A nanobody against an acyl carrier protein, step by step

The starting design is a nanobody that sits against a mostly helical face of an acyl carrier protein from Nocardiopsaceae, using its three binding loops (CDR1, CDR2 and CDR3) and part of its framework. All structures and binding effects described here are computed predictions, not laboratory measurements.

Target sequence: MSADDTNYQALVGGIVADALETRSVAPEDAFADLQVNSVLLLRIVAAIEDRLGTSIDIVDVLQAQTVGDLADLARSYALREEEESRG

Starting nanobody: QVQLVESGGRLVQTGGSLRLSCAASGDTSSIESMGWFRQAPGKEREFVAAIEWSDGSTYYADSVAGRFTISRDNAKNTVALQMNSLKPEDTAIYYCAAFVRDSSGKLYPYWGQGTQVTVSS

Folding the sequences together gives this model.
């Protein structure tokens, strides 16, 4: 059984919660409701990039409205990097 | 609608300094933050620095921290990027960005046309 699915919701949720200095966030939580301003969002993305060893295009990040959207985006970028390295 | 105009990009030597400027015009009252991104050939656009408009807080990419300083002009909707100790790796097109939040809380980017910075050995 492949263990290729990192729990991206937990990983991204943890990074967001740490940035907000709160205990946890849910995938359906919107960044606007969490009071994540644009500079804080950039910090969150940098932390995700560091954990995944990849670069995430900011244009795609700005289309993510919830924590879950960002986790899905992170998954997409991480899988793309894994595919390229297997080549 | 926000329009951004960058200036200041040019050829400089390794170890040199350069100051980029970006002026915002149009519906600037809703700008939440402004910043700089860069794109080198064959790479994705990457974050460089940002400044929060309301409180002046800043954030820098690790690759430029300590060498670059973002600032704003209090009298104008202008941000600047002071780049010191430049390296060939800093060669890129530098884009000014403004982030505007609409009434629903959605964040929209506005981009300038870019200004070329080339750092030679």
């Amino acid at each position: 059984m492949s263990a290729d699915d990192t729990n991206y919701q937990a990983l991204v949720g943890g990074i967001v919660a740490d940035a907000l200095e709160t205990r946890s966030v849910a995938p359906e939580d919107a960044f606007a409701d969490l009071q994540v301003n644009s500079v804080l969002l950039l910090r969150i993305v940098a932390a995700i990039e560091d954990r995944l060893g990849t670069s995430i295009d900011i244009v795609d990040v700005l289309q993510a409205q919830t924590v879950g959207d960002l986790a899905d985006l992170a998954r997409s970028y991480a899988l793309r990097e894994e595919e390229e390295s297997r080549g | 609608q926000v329009q951004l105009v960058e200036s200041g990009g040019r050829l400089v030597q390794t170890g040199g300094s350069l100051r980029l400027s970006c002026a915002a015009s149009g519906d600037t009252s809703s700008i939440e933050s402004m910043g700089w991104f860069r794109q080198a050939p064959g790479k994705e656009r990457e974050f460089v620095a940002a400044i929060e408009w309301s409180d002046g807080s800043t954030y820098y990419a690790d690759s430029v921290a300590g060498r670059f300083t973002i600032s704003r002009d209090n009298a104008k909707n202008t941000v600047a990027l002071q780049m010191n100790s430049l390296k060939p790796e800093d060669t890129a097109i530098y884009y000014c960005a403004a982030f505007v939040r609409d009434s629903s809380g959605k964040l929209y980017p506005y981009w300038g046309q870019g200004t070329q910075v080339t750092v030679s050995s």

Residues are numbered sequentially along each chain, not by an antibody scheme. In CDR1, Glu32 and Ser33 hydrogen-bond to target Ser38. In CDR2, Glu52 rests against target Asn37 and Val39, while Tyr59 lies along the helix bearing target Leu42, Arg43 and Ala46. In CDR3, Phe99, Leu107 and Pro109 gather around target Leu62, and Arg101 hydrogen-bonds to the backbone of target Val36.

From the framework, Phe37 and Trp111 cover target Ile58, and Phe47 meets target Leu42. Binder Glu44 forms a salt bridge with target Arg80, whereas binder Asp62 sits near a like charge, target Asp50. Each step makes one substitution in the parent sequence, meaning the best design so far.

The first step puts arginine in place of Glu32 in CDR1, and the prediction for binding is strongly unfavorable. The glutamate lies against target Asn37 and hydrogen-bonds to both the backbone and the side chain of target Ser38. With arginine, no reliable binding arrangement emerges. Ser38 begins a helix, where exposed backbone NH groups typically welcome a negative hydrogen-bond acceptor, so a positive donor is plausibly a poor match. Glu32 stays.

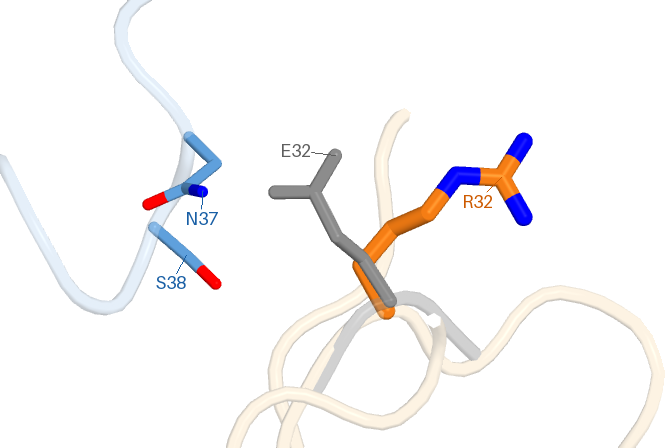
Arginine (orange) in place of binder Glu32 (gray), with target Asn37 and Ser38 (blue). Throughout, dashed lines are the polar contacts of just the one model drawn; only those that persist from model to model count as bonds in the text.

With isoleucine in place of Glu52 in CDR2, essentially no effect on affinity is expected. Glutamate touches target Asn37 and Val39; isoleucine keeps only Val39, which binder Tyr59 now reaches as well. The nonpolar packing may offset the lost contact, and the negative charge appears dispensable here. The parent sequence is unchanged.

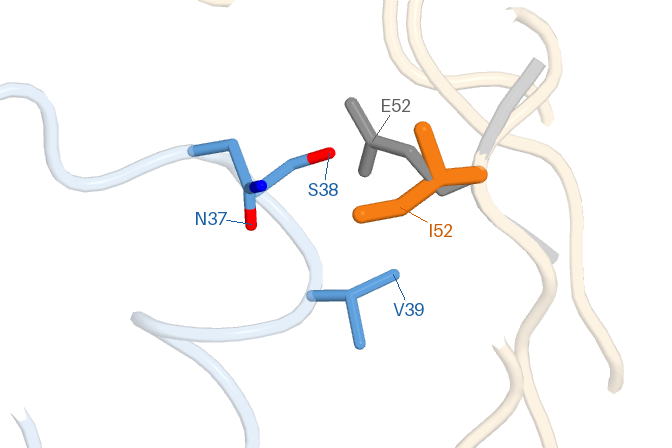
Isoleucine in place of binder Glu52, with target Asn37, Ser38 and Val39.

Owing to arginine in place of Glu52, the complex is predicted to weaken. The nanobody takes a different pose, in which this side chain leaves target Asn37 and Val39 and forms salt bridges with target Asp57 and Asp60. Salt bridges look attractive in isolation, but these apparently do not repay the loss of the original arrangement. The substitution is dropped.

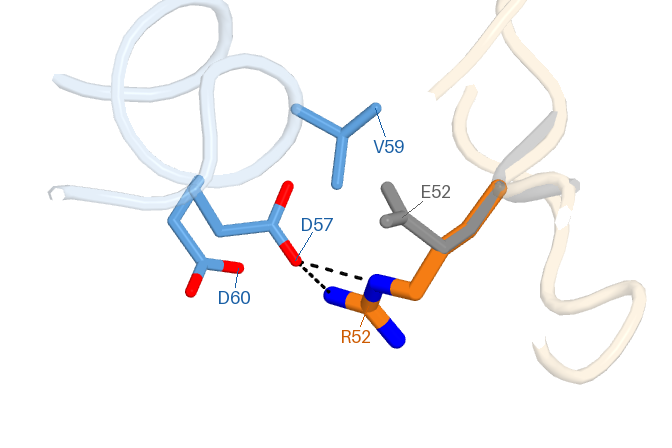
Arginine in place of binder Glu52, with target Asp57, Val59 and Asp60, the old binder overlaid on the new pose.

Isoleucine in place of Tyr59, also in CDR2, likely leaves complex formation about as it was. The tyrosine spans target Leu42, Arg43 and Ala46. The shorter, branched isoleucine holds on to Arg43 and trades the other two for target Val39. One set of nonpolar contacts seems to stand in for another, and the parent sequence keeps its tyrosine.

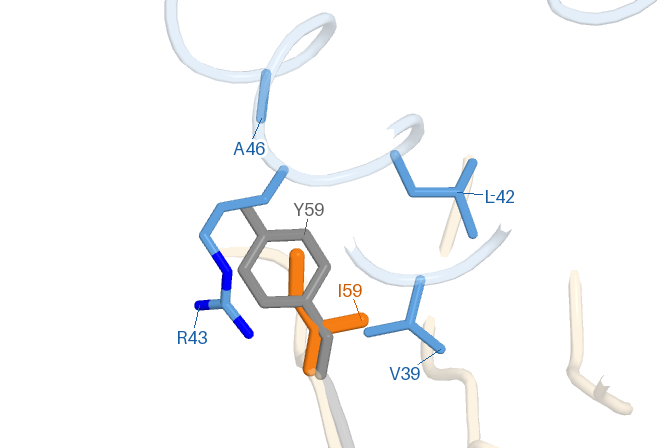
Isoleucine in place of binder Tyr59, with target Val39, Leu42, Arg43 and Ala46.

Swapping in lysine in place of Glu32 is expected to leave the nanobody a much weaker binder. Where glutamate engages target Asn37 and Ser38, the lysine variant cannot be placed with confidence. Like arginine, lysine reverses the charge and cannot accept hydrogen bonds, which suggests the same mismatch with the start of the helix. It is not kept.

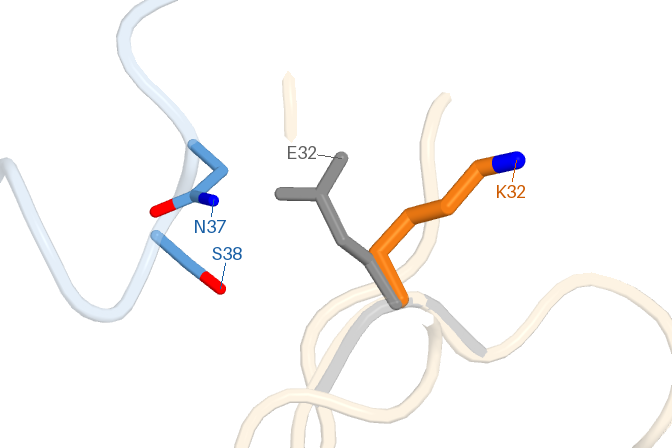
Lysine in place of binder Glu32, overlaid on the earlier design's pose, with target Asn37 and Ser38.

For tyrosine in place of Glu32, the computed verdict is strongly unfavorable. No dependable pose replaces the one in which glutamate bonds to target Ser38. Tyrosine is neutral, so positive charge cannot be the only difficulty at this position. A bulky ring with one hydroxyl probably cannot reproduce the bonds of a carboxylate, and Glu32 remains.

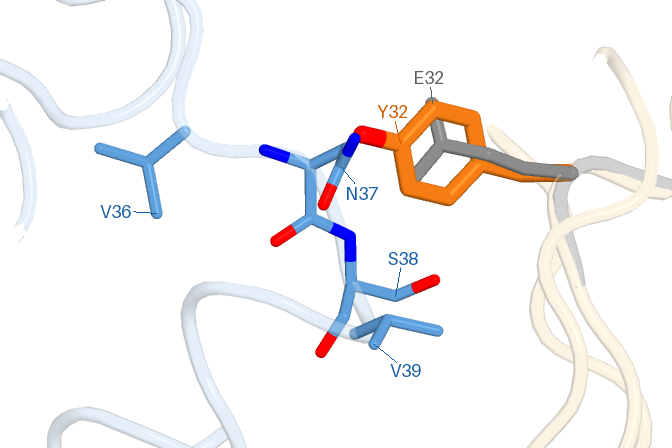
Tyrosine in place of binder Glu32, overlaid on the earlier design's pose, with target Val36, Asn37, Ser38 and Val39.

The predicted effect on affinity of tyrosine in place of Phe99, in CDR3, is severely detrimental. The phenylalanine presses against target Ser38 and Leu62, whereas the variant has no trustworthy placement. Only a hydroxyl has been added. It may lack room or become buried without a partner, though there are no reliable new contacts to settle the matter. Phe99 is retained.

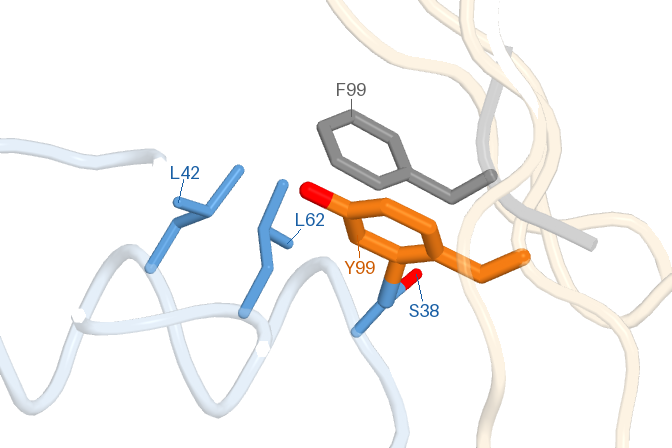
Tyrosine in place of binder Phe99, with target Ser38, Leu42 and Leu62.

With asparagine in place of Glu32, the modelled complex weakens. The pose again becomes uncertain, so the glutamate's contacts with target Asn37 and Ser38 have no clear successors. The penalty is smaller than with arginine, lysine or tyrosine, perhaps because a compact amide can still accept a hydrogen bond, although it lacks glutamate's reach and charge. The parent sequence stands.

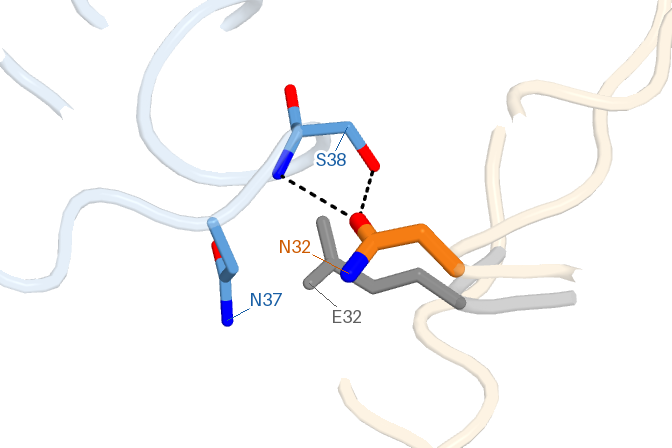
Asparagine in place of binder Glu32, with target Asn37 and Ser38.

Leucine in place of Pro109, in CDR3, likely favors complex formation. Both residues contact target Leu62, but with leucine present, binder Phe99 gains contacts with target Leu42 and Ile58. Removing proline's backbone constraint while offering a larger aliphatic side chain may let the loop settle more closely onto this hydrophobic patch. A substitution can thus show its effect at a different residue. Leu109 enters the parent sequence.

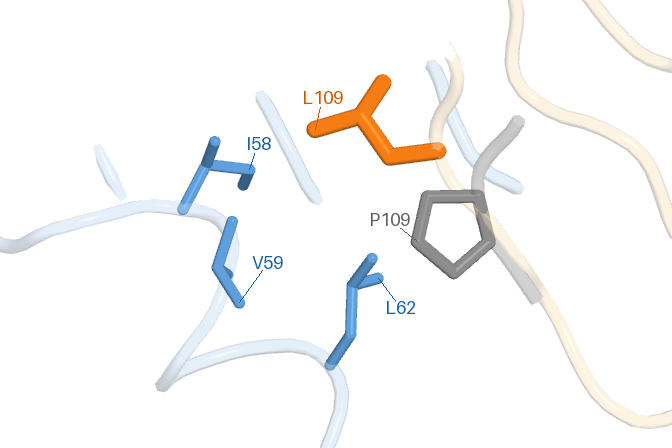
Leucine in place of binder Pro109, with target Ile58, Val59 and Leu62.

Putting tryptophan in place of Leu107, in the same loop, is predicted to make the nanobody a far weaker binder. Leucine fits against target Ser38 and Leu62, while the tryptophan variant finds no convincing seat on the target. Both side chains are hydrophobic, so size and shape are the likelier problem. Leu107 stays.

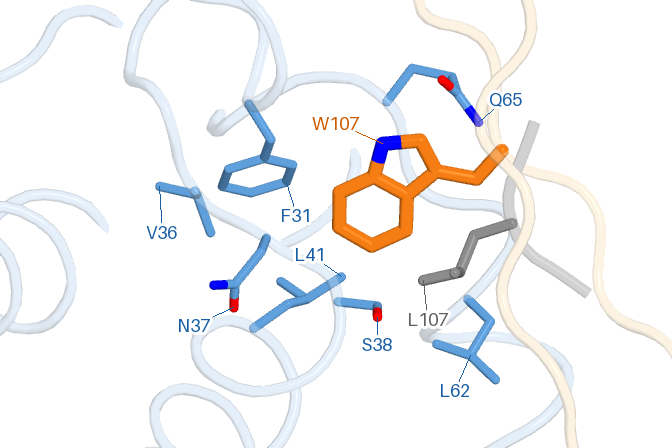
Tryptophan in place of binder Leu107, with target residues including Ser38, Leu41 and Leu62.

Phenylalanine in place of Tyr59 is computed to be favorable for binding. The ring lies on target Leu42, Arg43 and Ala46 just as before, so the contacts do not explain the gain. One possibility is that removing the hydroxyl lowers the cost of shedding water against a largely nonpolar surface. Phe59 joins Leu109 in the parent sequence.

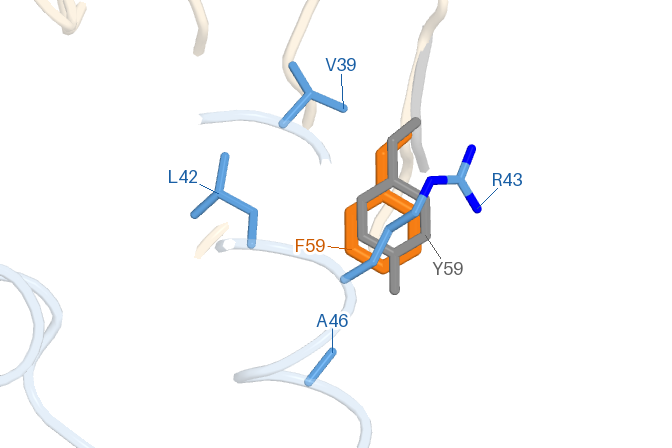
Phenylalanine in place of binder Tyr59, with target Val39, Leu42, Arg43 and Ala46.

The expected effect on affinity of asparagine in place of Glu52 is beneficial. Glutamate leans on target Asn37 and Val39, whereas asparagine only grazes them, so added contact here is not the explanation. A small, neutral, polar residue may avoid both crowding and the partial burial of a charge. Neutrality alone seems insufficient, since isoleucine brought no gain in an earlier parent sequence. Asn52 is carried forward.

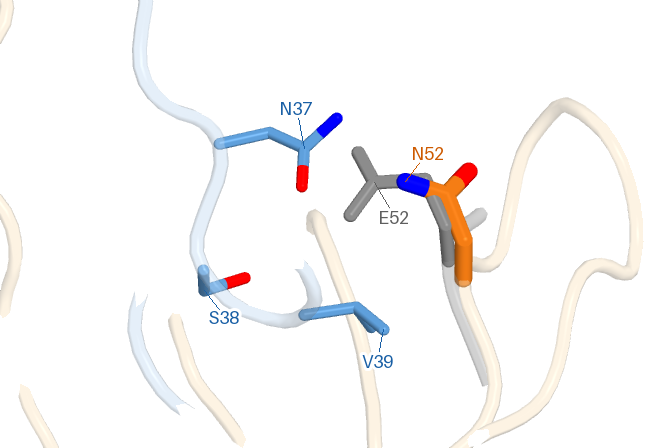
Asparagine in place of binder Glu52, with target Asn37, Ser38 and Val39.

Owing to glutamine in place of Phe59, the predicted complex weakens sharply. The ring's packing along target Leu42, Arg43 and Ala46 gives way to a hydrogen bond with the backbone of target Ala19, outside the original site. Binder Trp111 also loses its contact with target Ile58. Tyrosine, isoleucine and phenylalanine all offer a substantial nonpolar surface at position 59, which is probably what glutamine lacks. Phe59 remains.

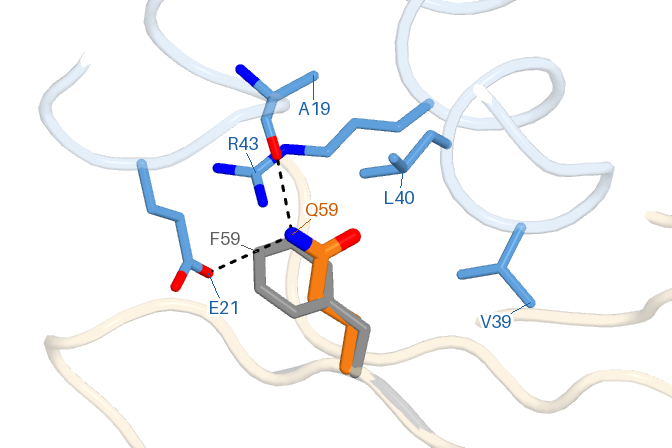
Glutamine in place of binder Phe59, with target residues including Ala19, Val39 and Arg43, the old binder overlaid on the new pose.

Tyrosine in place of Ser33, in CDR1, likely disfavors complex formation by a wide margin. Serine hydrogen-bonds to target Ser38. With tyrosine the nanobody docks differently, and the new side chain bonds to target Asp57 and rests on target Val59. The ring is presumably too large for the space in which serine makes its bond. The parent sequence keeps Ser33.

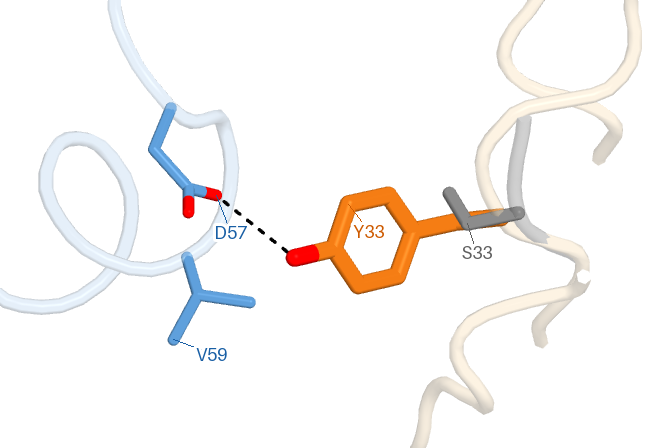
Tyrosine in place of binder Ser33, with target Asp57 and Val59, the old binder overlaid on the new pose.

Introducing lysine in place of Asn52 is expected to leave a much weaker binder. Asparagine sits lightly beside target Asn37 and Val39, but with lysine the nanobody has no well-defined position. Together with the arginine result, this suggests that a long, positive side chain is unwelcome here, even though the position contributes little contact. Asn52 is retained.

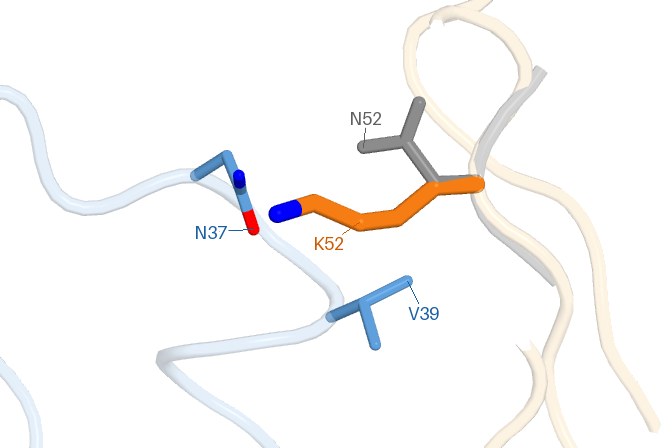
Lysine in place of binder Asn52, overlaid on the earlier design's pose, with target Asn37 and Val39.

For alanine in place of Tyr108, in CDR3, the prediction is no appreciable effect on binding. Tyrosine makes only glancing contact with target Leu62, and so does alanine. Although both its neighbors in the loop engage the target, this ring appears to add little to the interface. With nothing gained, Tyr108 stays.

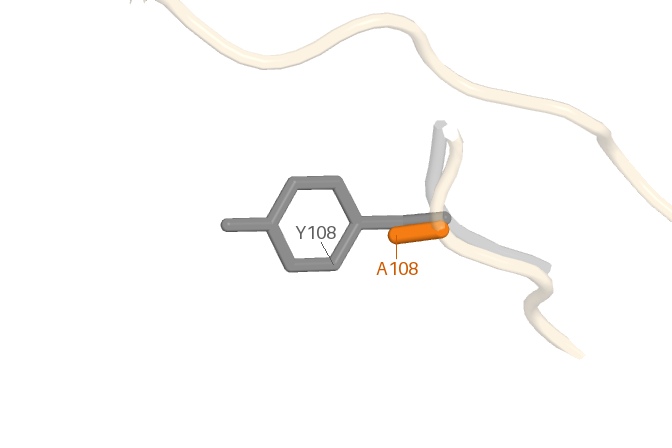
Alanine in place of binder Tyr108, with no target residue near enough to be drawn.

The modelled effect on affinity of tryptophan in place of Leu109 is heavily detrimental. In the current parent sequence, leucine reaches both target Ile58 and Leu62, while tryptophan touches only Leu62. Since leucine also outperforms proline, the position seems to suit a flexible, medium-sized hydrophobic residue better than a small constrained one or a broad, rigid ring system. The substitution is discarded.

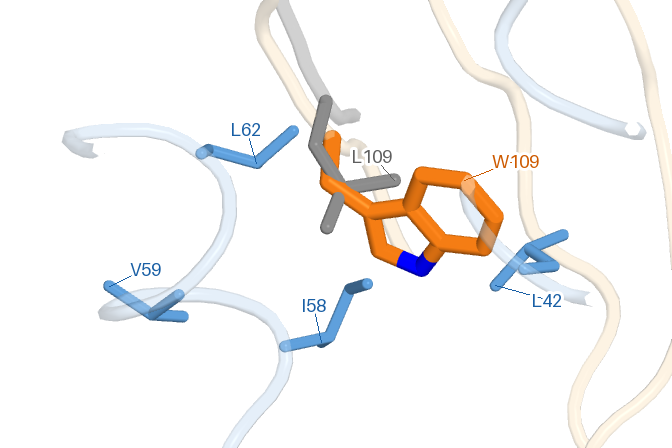
Tryptophan in place of binder Leu109, with target Leu42, Ile58, Val59 and Leu62.

The best design overall carries asparagine in place of Glu52, phenylalanine in place of Tyr59 and leucine in place of Pro109. It is predicted to bind far better than the starting nanobody, and its interface is modelled with confidence.

Final nanobody: QVQLVESGGRLVQTGGSLRLSCAASGDTSSIESMGWFRQAPGKEREFVAAINWSDGSTFYADSVAGRFTISRDNAKNTVALQMNSLKPEDTAIYYCAAFVRDSSGKLYLYWGQGTQVTVSS

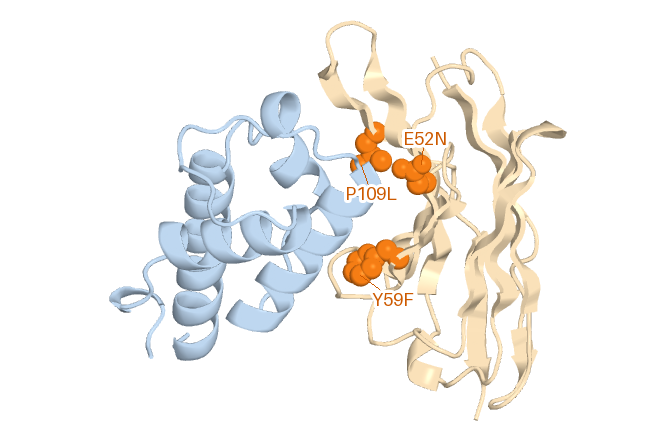
The whole final complex, with the target pale blue, the binder pale orange and the side chains that differ from the start as orange spheres.

Against this target, the predictions favor a precise polar anchor beside a closely fitted hydrophobic surface. The anchor is binder Glu32 and Ser33, an acid and a small hydroxyl-bearing residue bonded to target Ser38. The hydrophobic surface covers target Leu42, Ile58 and Leu62, and among the residues tried it does best with phenylalanine at binder positions 59 and 99 and leucine at 107 and 109. Binder Phe37, Phe47 and Trp111 add packing, and Arg101 bonds to the target backbone, though none of these is tested by substitution. At the margins, binder position 52 does best with small, neutral asparagine, and position 108 tolerates the loss of its ring.

The predictions argue against replacing binder Glu32, placing a long positive side chain at 52, putting a polar amide at 59, adding a hydroxyl at 99, or introducing large aromatic residues at 33, 107 or 109. They favor modest refinements of fit within the existing pose over new hydrogen bonds or salt bridges made elsewhere on the target.